# Fitting a nanobody to the strand and helix of a dynein light chain

A strand and a helix lying side by side make different chemical demands on a binder. The strand offers backbone groups for hydrogen bonding amid nonpolar side chains, while the helix presents polar and charged groups that are costly to strip of water. Such a site occurs on this target, a dynein light chain from Plagiorchiida, and the binder is a 123-residue nanobody.

Target sequence: MPAPVLQKTDMSQDLTKEATKRIQELMDQLKDPQRVGLQLKQEFDKVHGRAWHCVVGRDFHSFISYEKGTFLDVACGDYNFILFKSGSA

Starting nanobody: QVQLQESGGGLVQAGGSLRVSCAASGRISSDSAVAWFRQAPGKEREFLAAMLGDNLPYYGDSVRGRFTISRDYAKNSVDLQLDGLRPEDTAVYYCAAANGWEGFPRPEGYAYWGQGTQVTVSS

Structure prediction before any mutation:
């Protein structure tokens, strides 16, 4: 699989490294972006607390409110992965 | 401490390509960011691309799709492949390094700078 390419983030360096590494690993292992997005969200909920969301696709625009320091947009292969935690009201 | 040396600049015709290299004389860790900037006369320095750690590229909007950043482990360098060059790409190209990623699109986030290499694109 191609290396991931960072598109946008406000995450810390450590969290960015964790998330991008995990996206690449899951894409290599599962080869199915839908399954990767689901598993990534579930792992982040377990490790980093709820509630995380993952949007995956090829041709989309997104406009998302998120908790500060939790947004990631990464390209891996032909797919973009948006990962973020829900903002509070 | 890290010393940075750019190379690979020169004169090229529009539509051509060049590869600029940023060789480092010290250790560049997985926590480092190495970036390329450019500065045309009378303009502010412009962020082009960064290699975040070992293998995470990030590209500025103006050069996305035309320039490619890569690491050459044998030369301990971070290279920028410049494709589809236009006269407006004429500038001094600078390499910079930081010990972390938090400032990486801004020039102020980088502690170490090379001397620059001139790229001139003729029409």
């Amino acid at each position: 699989m191609p290396a991931p390419v960072l598109q946008k983030t406000d995450m810390s360096q450590d969290l960015t490294k964790e998330a991008t590494k995990r996206i690449q690993e899951l894409m290599d292992q599962l080869k199915d972006p839908q399954r990767v997005g689901l598993q990534l969200k579930q792992e982040f909920d377990k490790v980093h607390g709820r509630a995380w969301h993952c949007v995956v696709g090829r041709d989309f625009h997104s406009f998302i409110s998120y908790e500060k320091g939790t947004f990631l947009d990464v390209a891996c292969g032909d797919y973009n992965f948006i990962l973020f935690k829900s903002g509070s009201a | 401490q890290v010393q940075l040396q750019e190379s690979g600049g020169g004169l090229v015709q529009a539509g051509g390509s060049l590869r600029v290299s940023c060789a480092a004389s010290g250790r560049i860790s997985s926590d480092s960011a190495v970036a390329w900037f450019r500065q045309a006369p009378g303009k502010e320095r412009e962020f082009l691309a960064a290699m975040l750690g070992d293998n995470l590229p990030y590209y500025g909007d103006s050069v996305r799709g035309r320039f490619t950043i890569s690491r050459d482990y044998a030369k301990n360098s971070v290279d920028l492949q410049l494709d589809g060059l236009r006269p407006e790409d004429t500038a001094v190209y600078y390499c910079a390094a930081a010990n972390g990623w938090e400032g990486f699109p801004r020039p102020e986030g980088y502690a170490y700078w090379g001397q620059g290499t001139q790229v001139t694109v003729s029409s």

All structures here are models, and the binding outcomes are computational estimates that no experiment has tested. Numbering runs sequentially along each chain and follows no antibody scheme.

Initially, binder L56, P57, Y58 and Y59 in CDR2 lie along the target's N-terminal segment, which includes strand residues V5, L6 and Q7, and framework R64 hydrogen-bonds to that Q7. At the target helix, D31 of CDR1 hydrogen-bonds to Q13 and forms a salt bridge with K17, while W101 of CDR3 rests against Q13, T16 and K17. Each variant makes one replacement in the incumbent, the best design so far, and is compared with it.

## The strand edge and the helix face

The replacement P57L in CDR2 gives a predicted gain in affinity. Proline touches target V5 and shares a backbone hydrogen bond with L6. Leucine keeps both, reaches target A3 and adds a backbone hydrogen bond with P4, plausibly because it has the amide hydrogen that proline lacks. Nearby, binder N55 gains a hydrogen bond to target Q24, although binder L56 loses its packing on V5 and Y58 its packing on Q7. This variant becomes the incumbent.

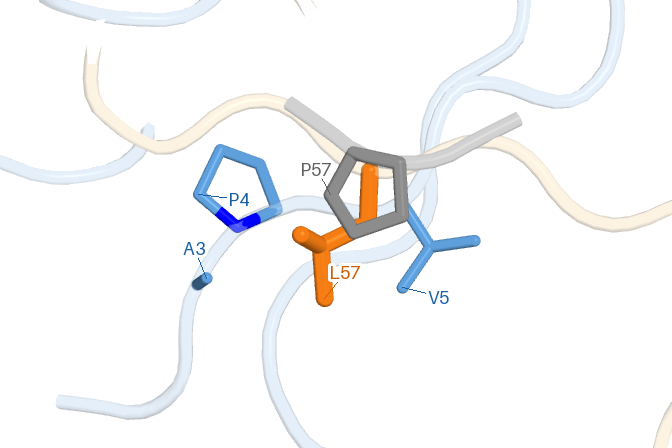
P57L beside target A3, P4 and V5, with the old side chain gray, the new one orange and target residues blue. Here and below, any dashes link polar atoms that lie close in one sampled model; only those that persist from model to model count as bonds in the text.

In CDR3, W101H is expected to reduce affinity sharply. Tryptophan covers target Q13, T16 and K17 and hydrogen-bonds to Q13 through backbone. With histidine, the complex cannot be modelled reliably, so its contacts are unknown. The smaller, more polar ring probably cannot match the broad surface of an indole.

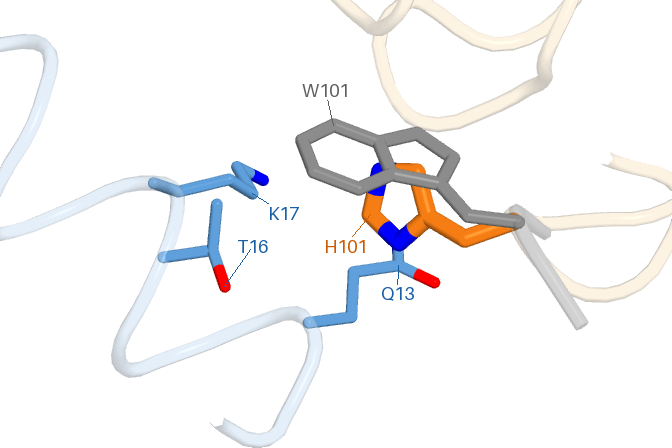
W101H laid onto the incumbent's pose, with target Q13, T16 and K17.

A large predicted loss follows from L57Y. Tyrosine preserves the backbone hydrogen bonds to target P4 and L6 and still touches A3, but gives up the packing on V5. Backbone pairing alone is evidently not enough, and a flat ring may fit here less well than branched leucine.

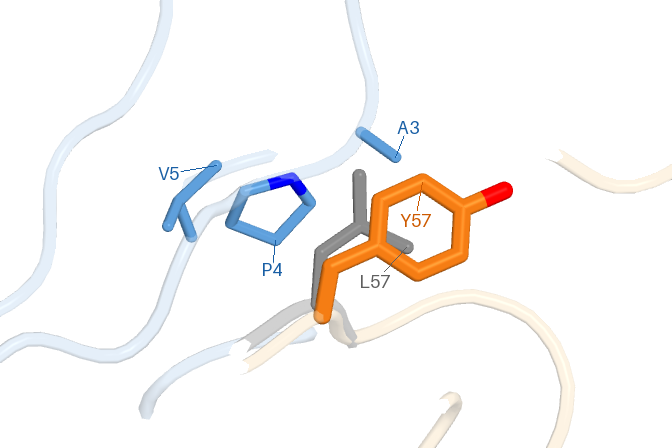
L57Y near target A3, P4 and V5.

W101E also brings a large predicted loss. Glutamate might in principle pair with target K17, but no dependable binding geometry emerges. A possible charge pair seems a poor exchange for the tryptophan's packing across Q13, T16 and K17.

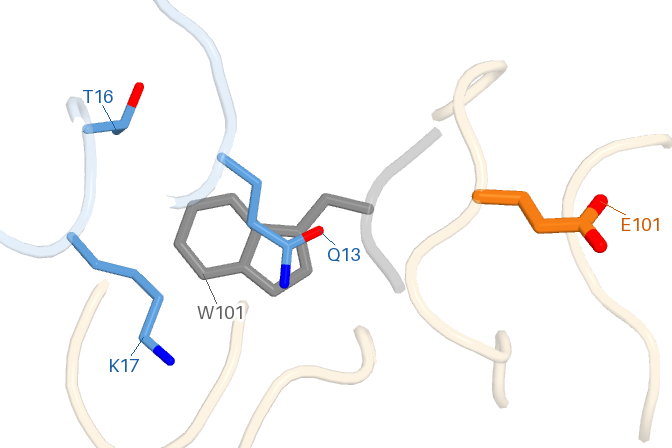
W101E superimposed on the incumbent's pose, beside target Q13, T16 and K17.

The more conservative L57M is expected to weaken binding greatly. Methionine touches target A3 and V5 and retains both backbone hydrogen bonds, just as leucine does, so the contacts do not explain the result. Taken with tyrosine, it suggests that leucine's compact, branched shape matters beyond its hydrophobicity.

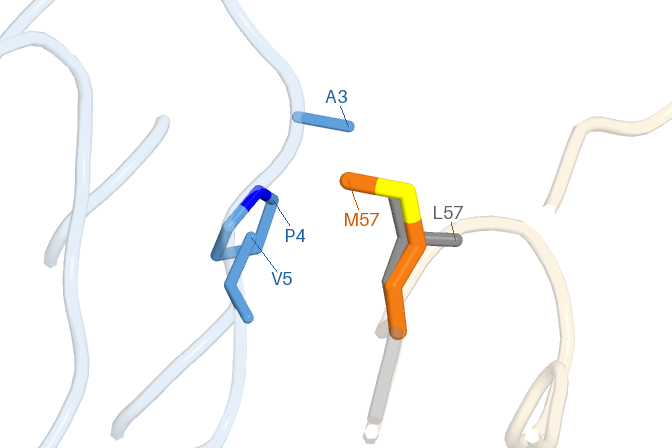
L57M alongside target A3, P4 and V5.

For W101S, the prediction is again a steep loss, with no reliable placement of the nanobody. Serine has the same backbone groups as tryptophan but almost none of the surface that lies on target Q13, T16 and K17. All three replacements are smaller and more polar, which points to a need for broad nonpolar cover. The incumbent keeps W101.

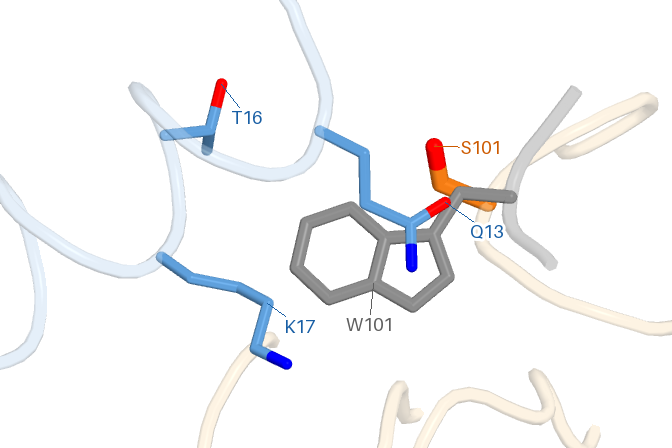
W101S placed on the incumbent's pose, with target Q13, T16 and K17.

## Along the CDR2 loop

Enlarging the ring with Y59W is expected to reduce affinity. Both tyrosine and tryptophan pack against target V5, and the contacts offer no clear cause. Additional aromatic area apparently brings no benefit beside this small side chain.

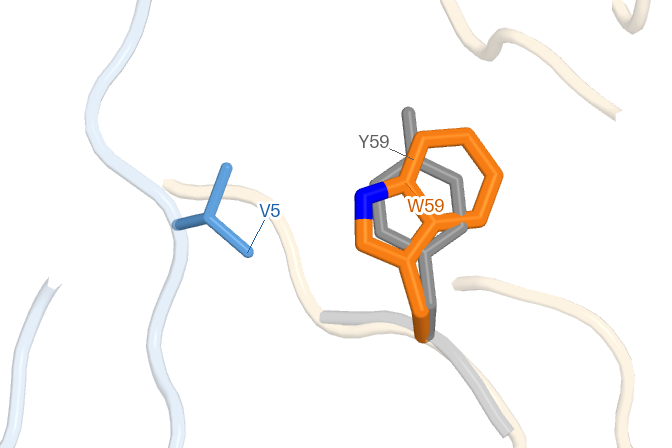
Y59W next to target V5.

N55K produces a predicted loss. Asparagine hydrogen-bonds to target Q24, whereas lysine only grazes A3, P4 and Q24. A short neutral amide can both donate and accept hydrogen bonds, and it probably suits the glutamine better than a long, flexible cation.

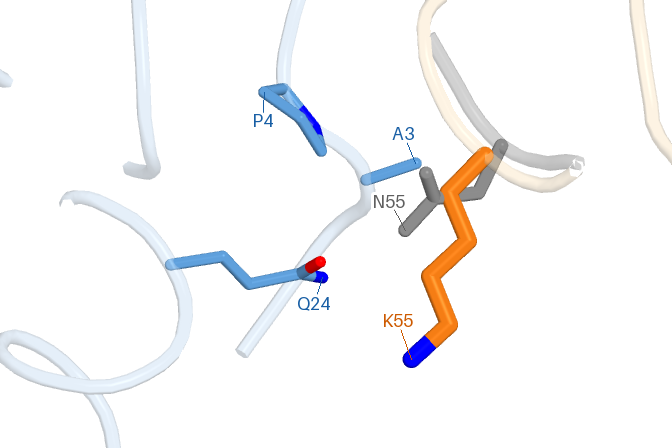
N55K among target A3, P4 and Q24.

With L52K, the predicted loss is large. Leucine makes only glancing contact with target L6, yet the lysine variant has no trustworthy docked structure. Leucine may help support the loop, or a positive charge may be unwelcome near target L6 and K17. Either way, sparse contact does not mean that a position is free to change.

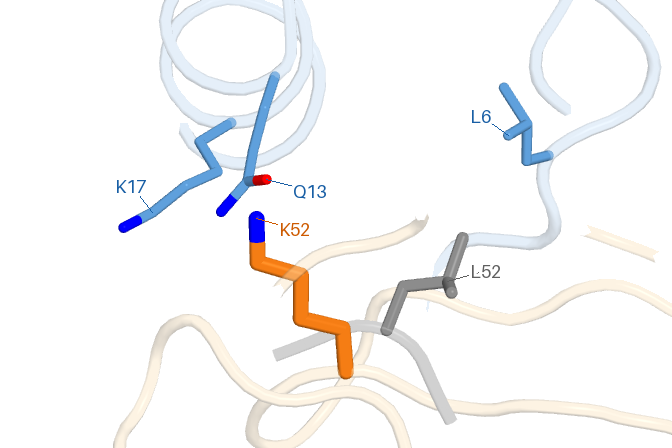
L52K overlaid on the incumbent's pose, with target L6, Q13 and K17.

Y58E is expected to reduce affinity severely. The tyrosine lies against target L6, and with glutamate the binding arrangement becomes uncertain. A likely reason is that a carboxylate prefers water and cannot provide the ring's nonpolar cover for leucine.

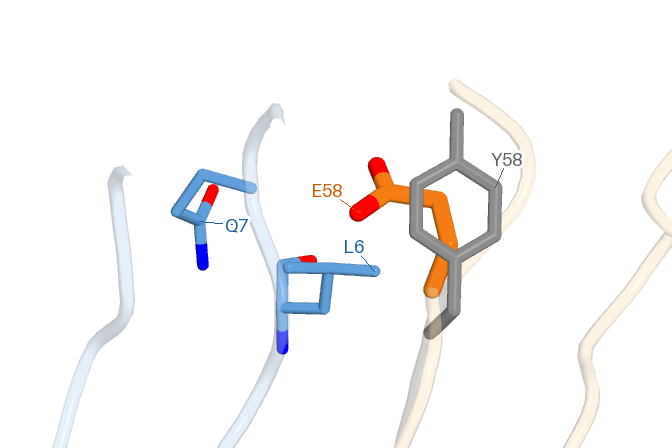
Y58E laid onto the incumbent's pose, near target L6 and Q7.

## The CDR1 edge and the CDR2 side chains

In CDR1, S30P leads to a predicted loss. Serine lightly brushes target K17, while proline makes no persistent contact, and neighbouring binder D31 loses a backbone hydrogen bond to target Q13. Proline restricts the main chain, so it may hold this stretch of loop in a less suitable shape.

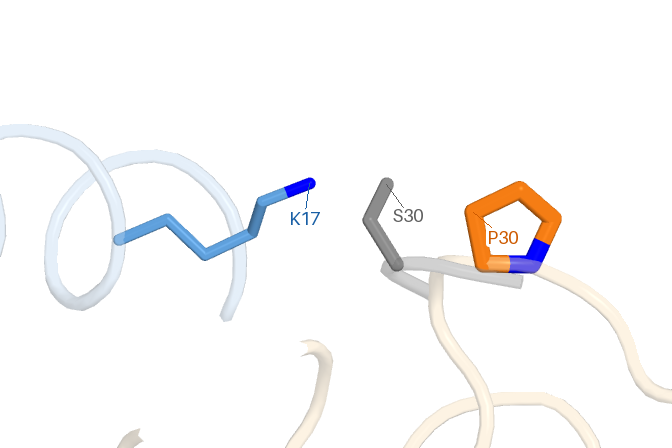
S30P with target K17.

Although it removes only a hydroxyl group, Y59F causes a large predicted loss and leaves the complex without a credible model. Tyrosine's only evident contact is its packing on target V5, which phenylalanine should be able to supply. The contacts therefore give no explanation, though the hydroxyl may help with solvation or loop structure.

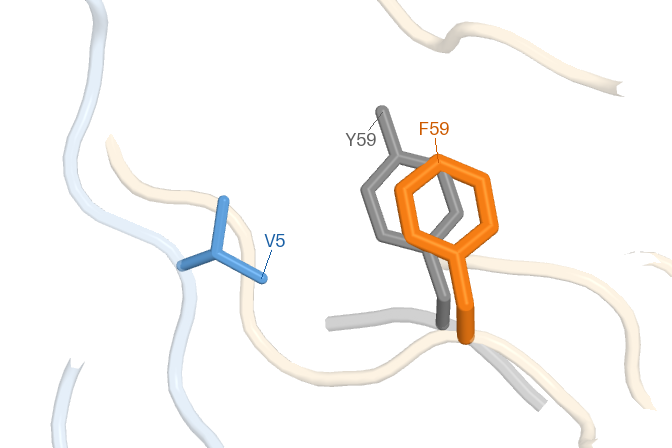
Y59F superimposed on the incumbent's pose, beside target V5.

L56F is expected to cost a great deal of affinity. Leucine nestles among target P4, L6 and T20, where the N-terminal segment meets the helix. The phenylalanine variant cannot be positioned with confidence, suggesting that this recess is too tight for a larger, rigid ring.

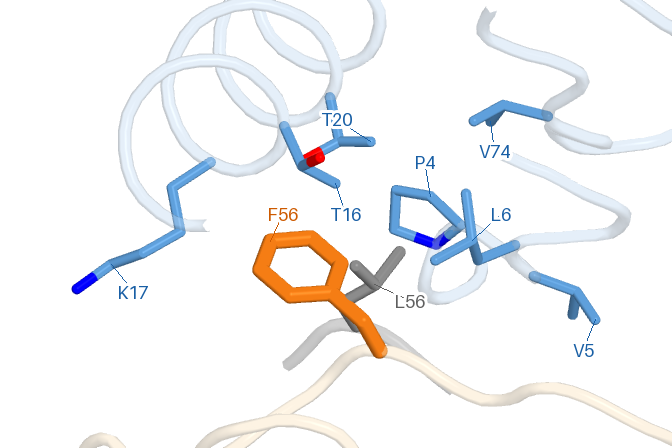
L56F amid target P4, V5, L6, T16, K17, T20 and V74.

A heavy predicted loss also accompanies Y59K. Lysine replaces the ring that lies on target V5 with a flexible, charged chain, and no convincing complex results. Among the replacements here, tryptophan does the least harm, so the position may favor an aromatic ring that carries a polar group. The incumbent still differs from the start only by P57L.

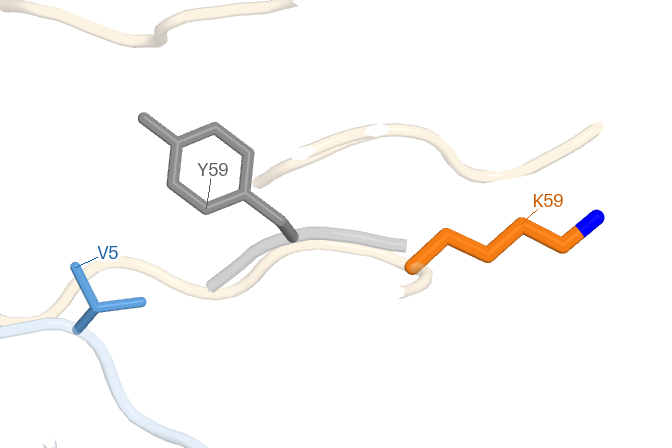
Y59K placed on the incumbent's pose, next to target V5.

## Around the CDR3 loop

G100N is expected to enhance affinity. Like glycine, asparagine only skims target Q13, and the contact changes occur elsewhere: binder S30 gains a hydrogen bond to target K17, while W101 loses its packing on T16. The benefit is therefore probably indirect, perhaps because replacing a flexible glycine alters how the loops settle against the helix. This variant becomes the incumbent, carrying P57L and G100N.

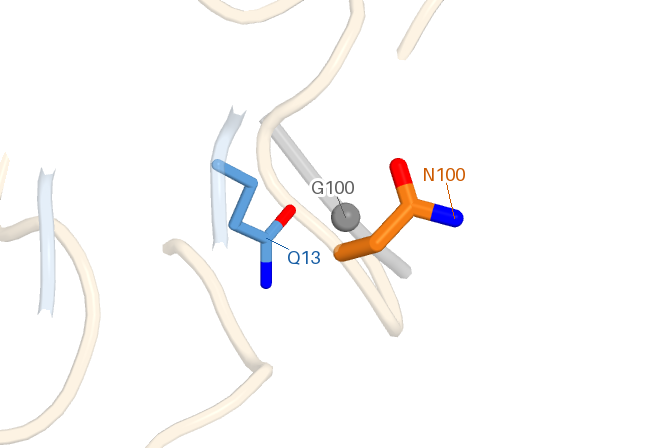
G100N near target Q13.

R106S leaves predicted affinity essentially unchanged. Neither arginine nor serine makes lasting contact with the target. Binder W101 recovers its packing on target T16, but that brings no clear advantage, and the incumbent retains R106.

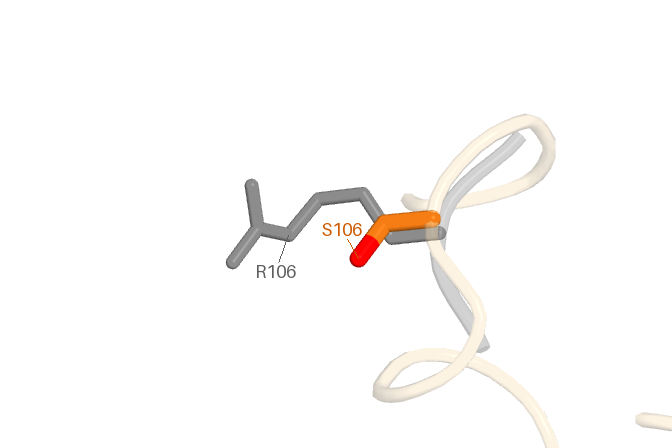
R106S, with no target residue close enough to be drawn.

P105K yields a predicted gain and is carried forward. Neither proline nor lysine steadily touches the target, but binder W101 again packs on target T16. Since R106S restores the same contact without a gain, that contact alone is unlikely to be the explanation. Releasing the proline's constraint may help CDR3 adjust, although the contacts leave the cause unresolved.

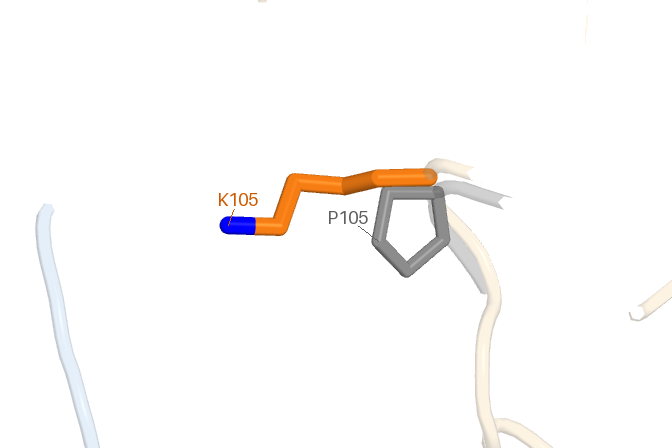
P105K, with no target residue near enough to appear.

## The assembled interface

The best design overall combines P57L, G100N and P105K. Its complex is modelled with confidence, and it is predicted to bind far better than the starting nanobody.

Final nanobody: QVQLQESGGGLVQAGGSLRVSCAASGRISSDSAVAWFRQAPGKEREFLAAMLGDNLLYYGDSVRGRFTISRDYAKNSVDLQLDGLRPEDTAVYYCAAANNWEGFKRPEGYAYWGQGTQVTVSS

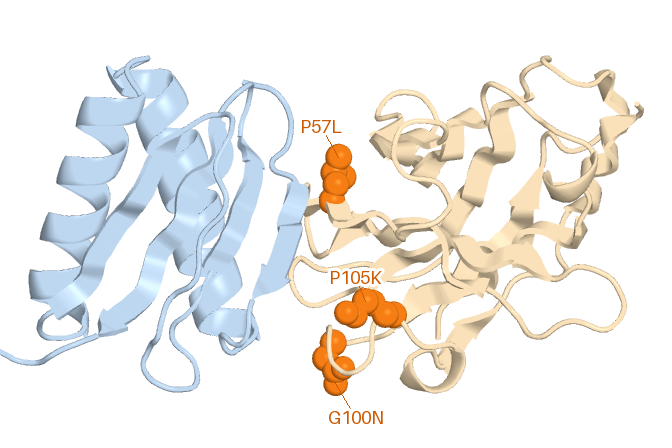
The whole final complex, with the target pale blue, the binder pale orange and the side chains that differ from the start shown as orange spheres.

## What this target wants from a binder

Along the N-terminal segment, the predictions favor backbone pairing supported by closely fitted side chains. Binder L57 hydrogen-bonds to the main chain of target P4 and L6 while covering A3 and V5, and L56 fits among P4, L6 and T20. Binder Y58 and Y59 cover target L6 and V5, respectively, with tyrosine preferred to every alternative tried.

At the helix, the predictions favor the large indole of binder W101 across target Q13, T16 and K17, accompanied by short polar side chains. Binder S30 hydrogen-bonds to target K17, and N55 to Q24. Binder D31 hydrogen-bonds to Q13 and forms a salt bridge with K17, but it also lies near the like charge of target D14, and no variant tests its contribution. Within CDR3, N100 and K105 are favored, apparently for indirect reasons, while position 106 tolerates serine.

The predictions argue against charged replacements like those tried at binder positions 52, 55, 58, 59 and 101, against larger rings in place of L56 or L57, against shrinking W101, and against proline at position 30. Even the seemingly mild L57M and Y59F bring large predicted losses, so a replacement at this interface needs to match the shape and polar groups of the favored residue as well as its general chemical class.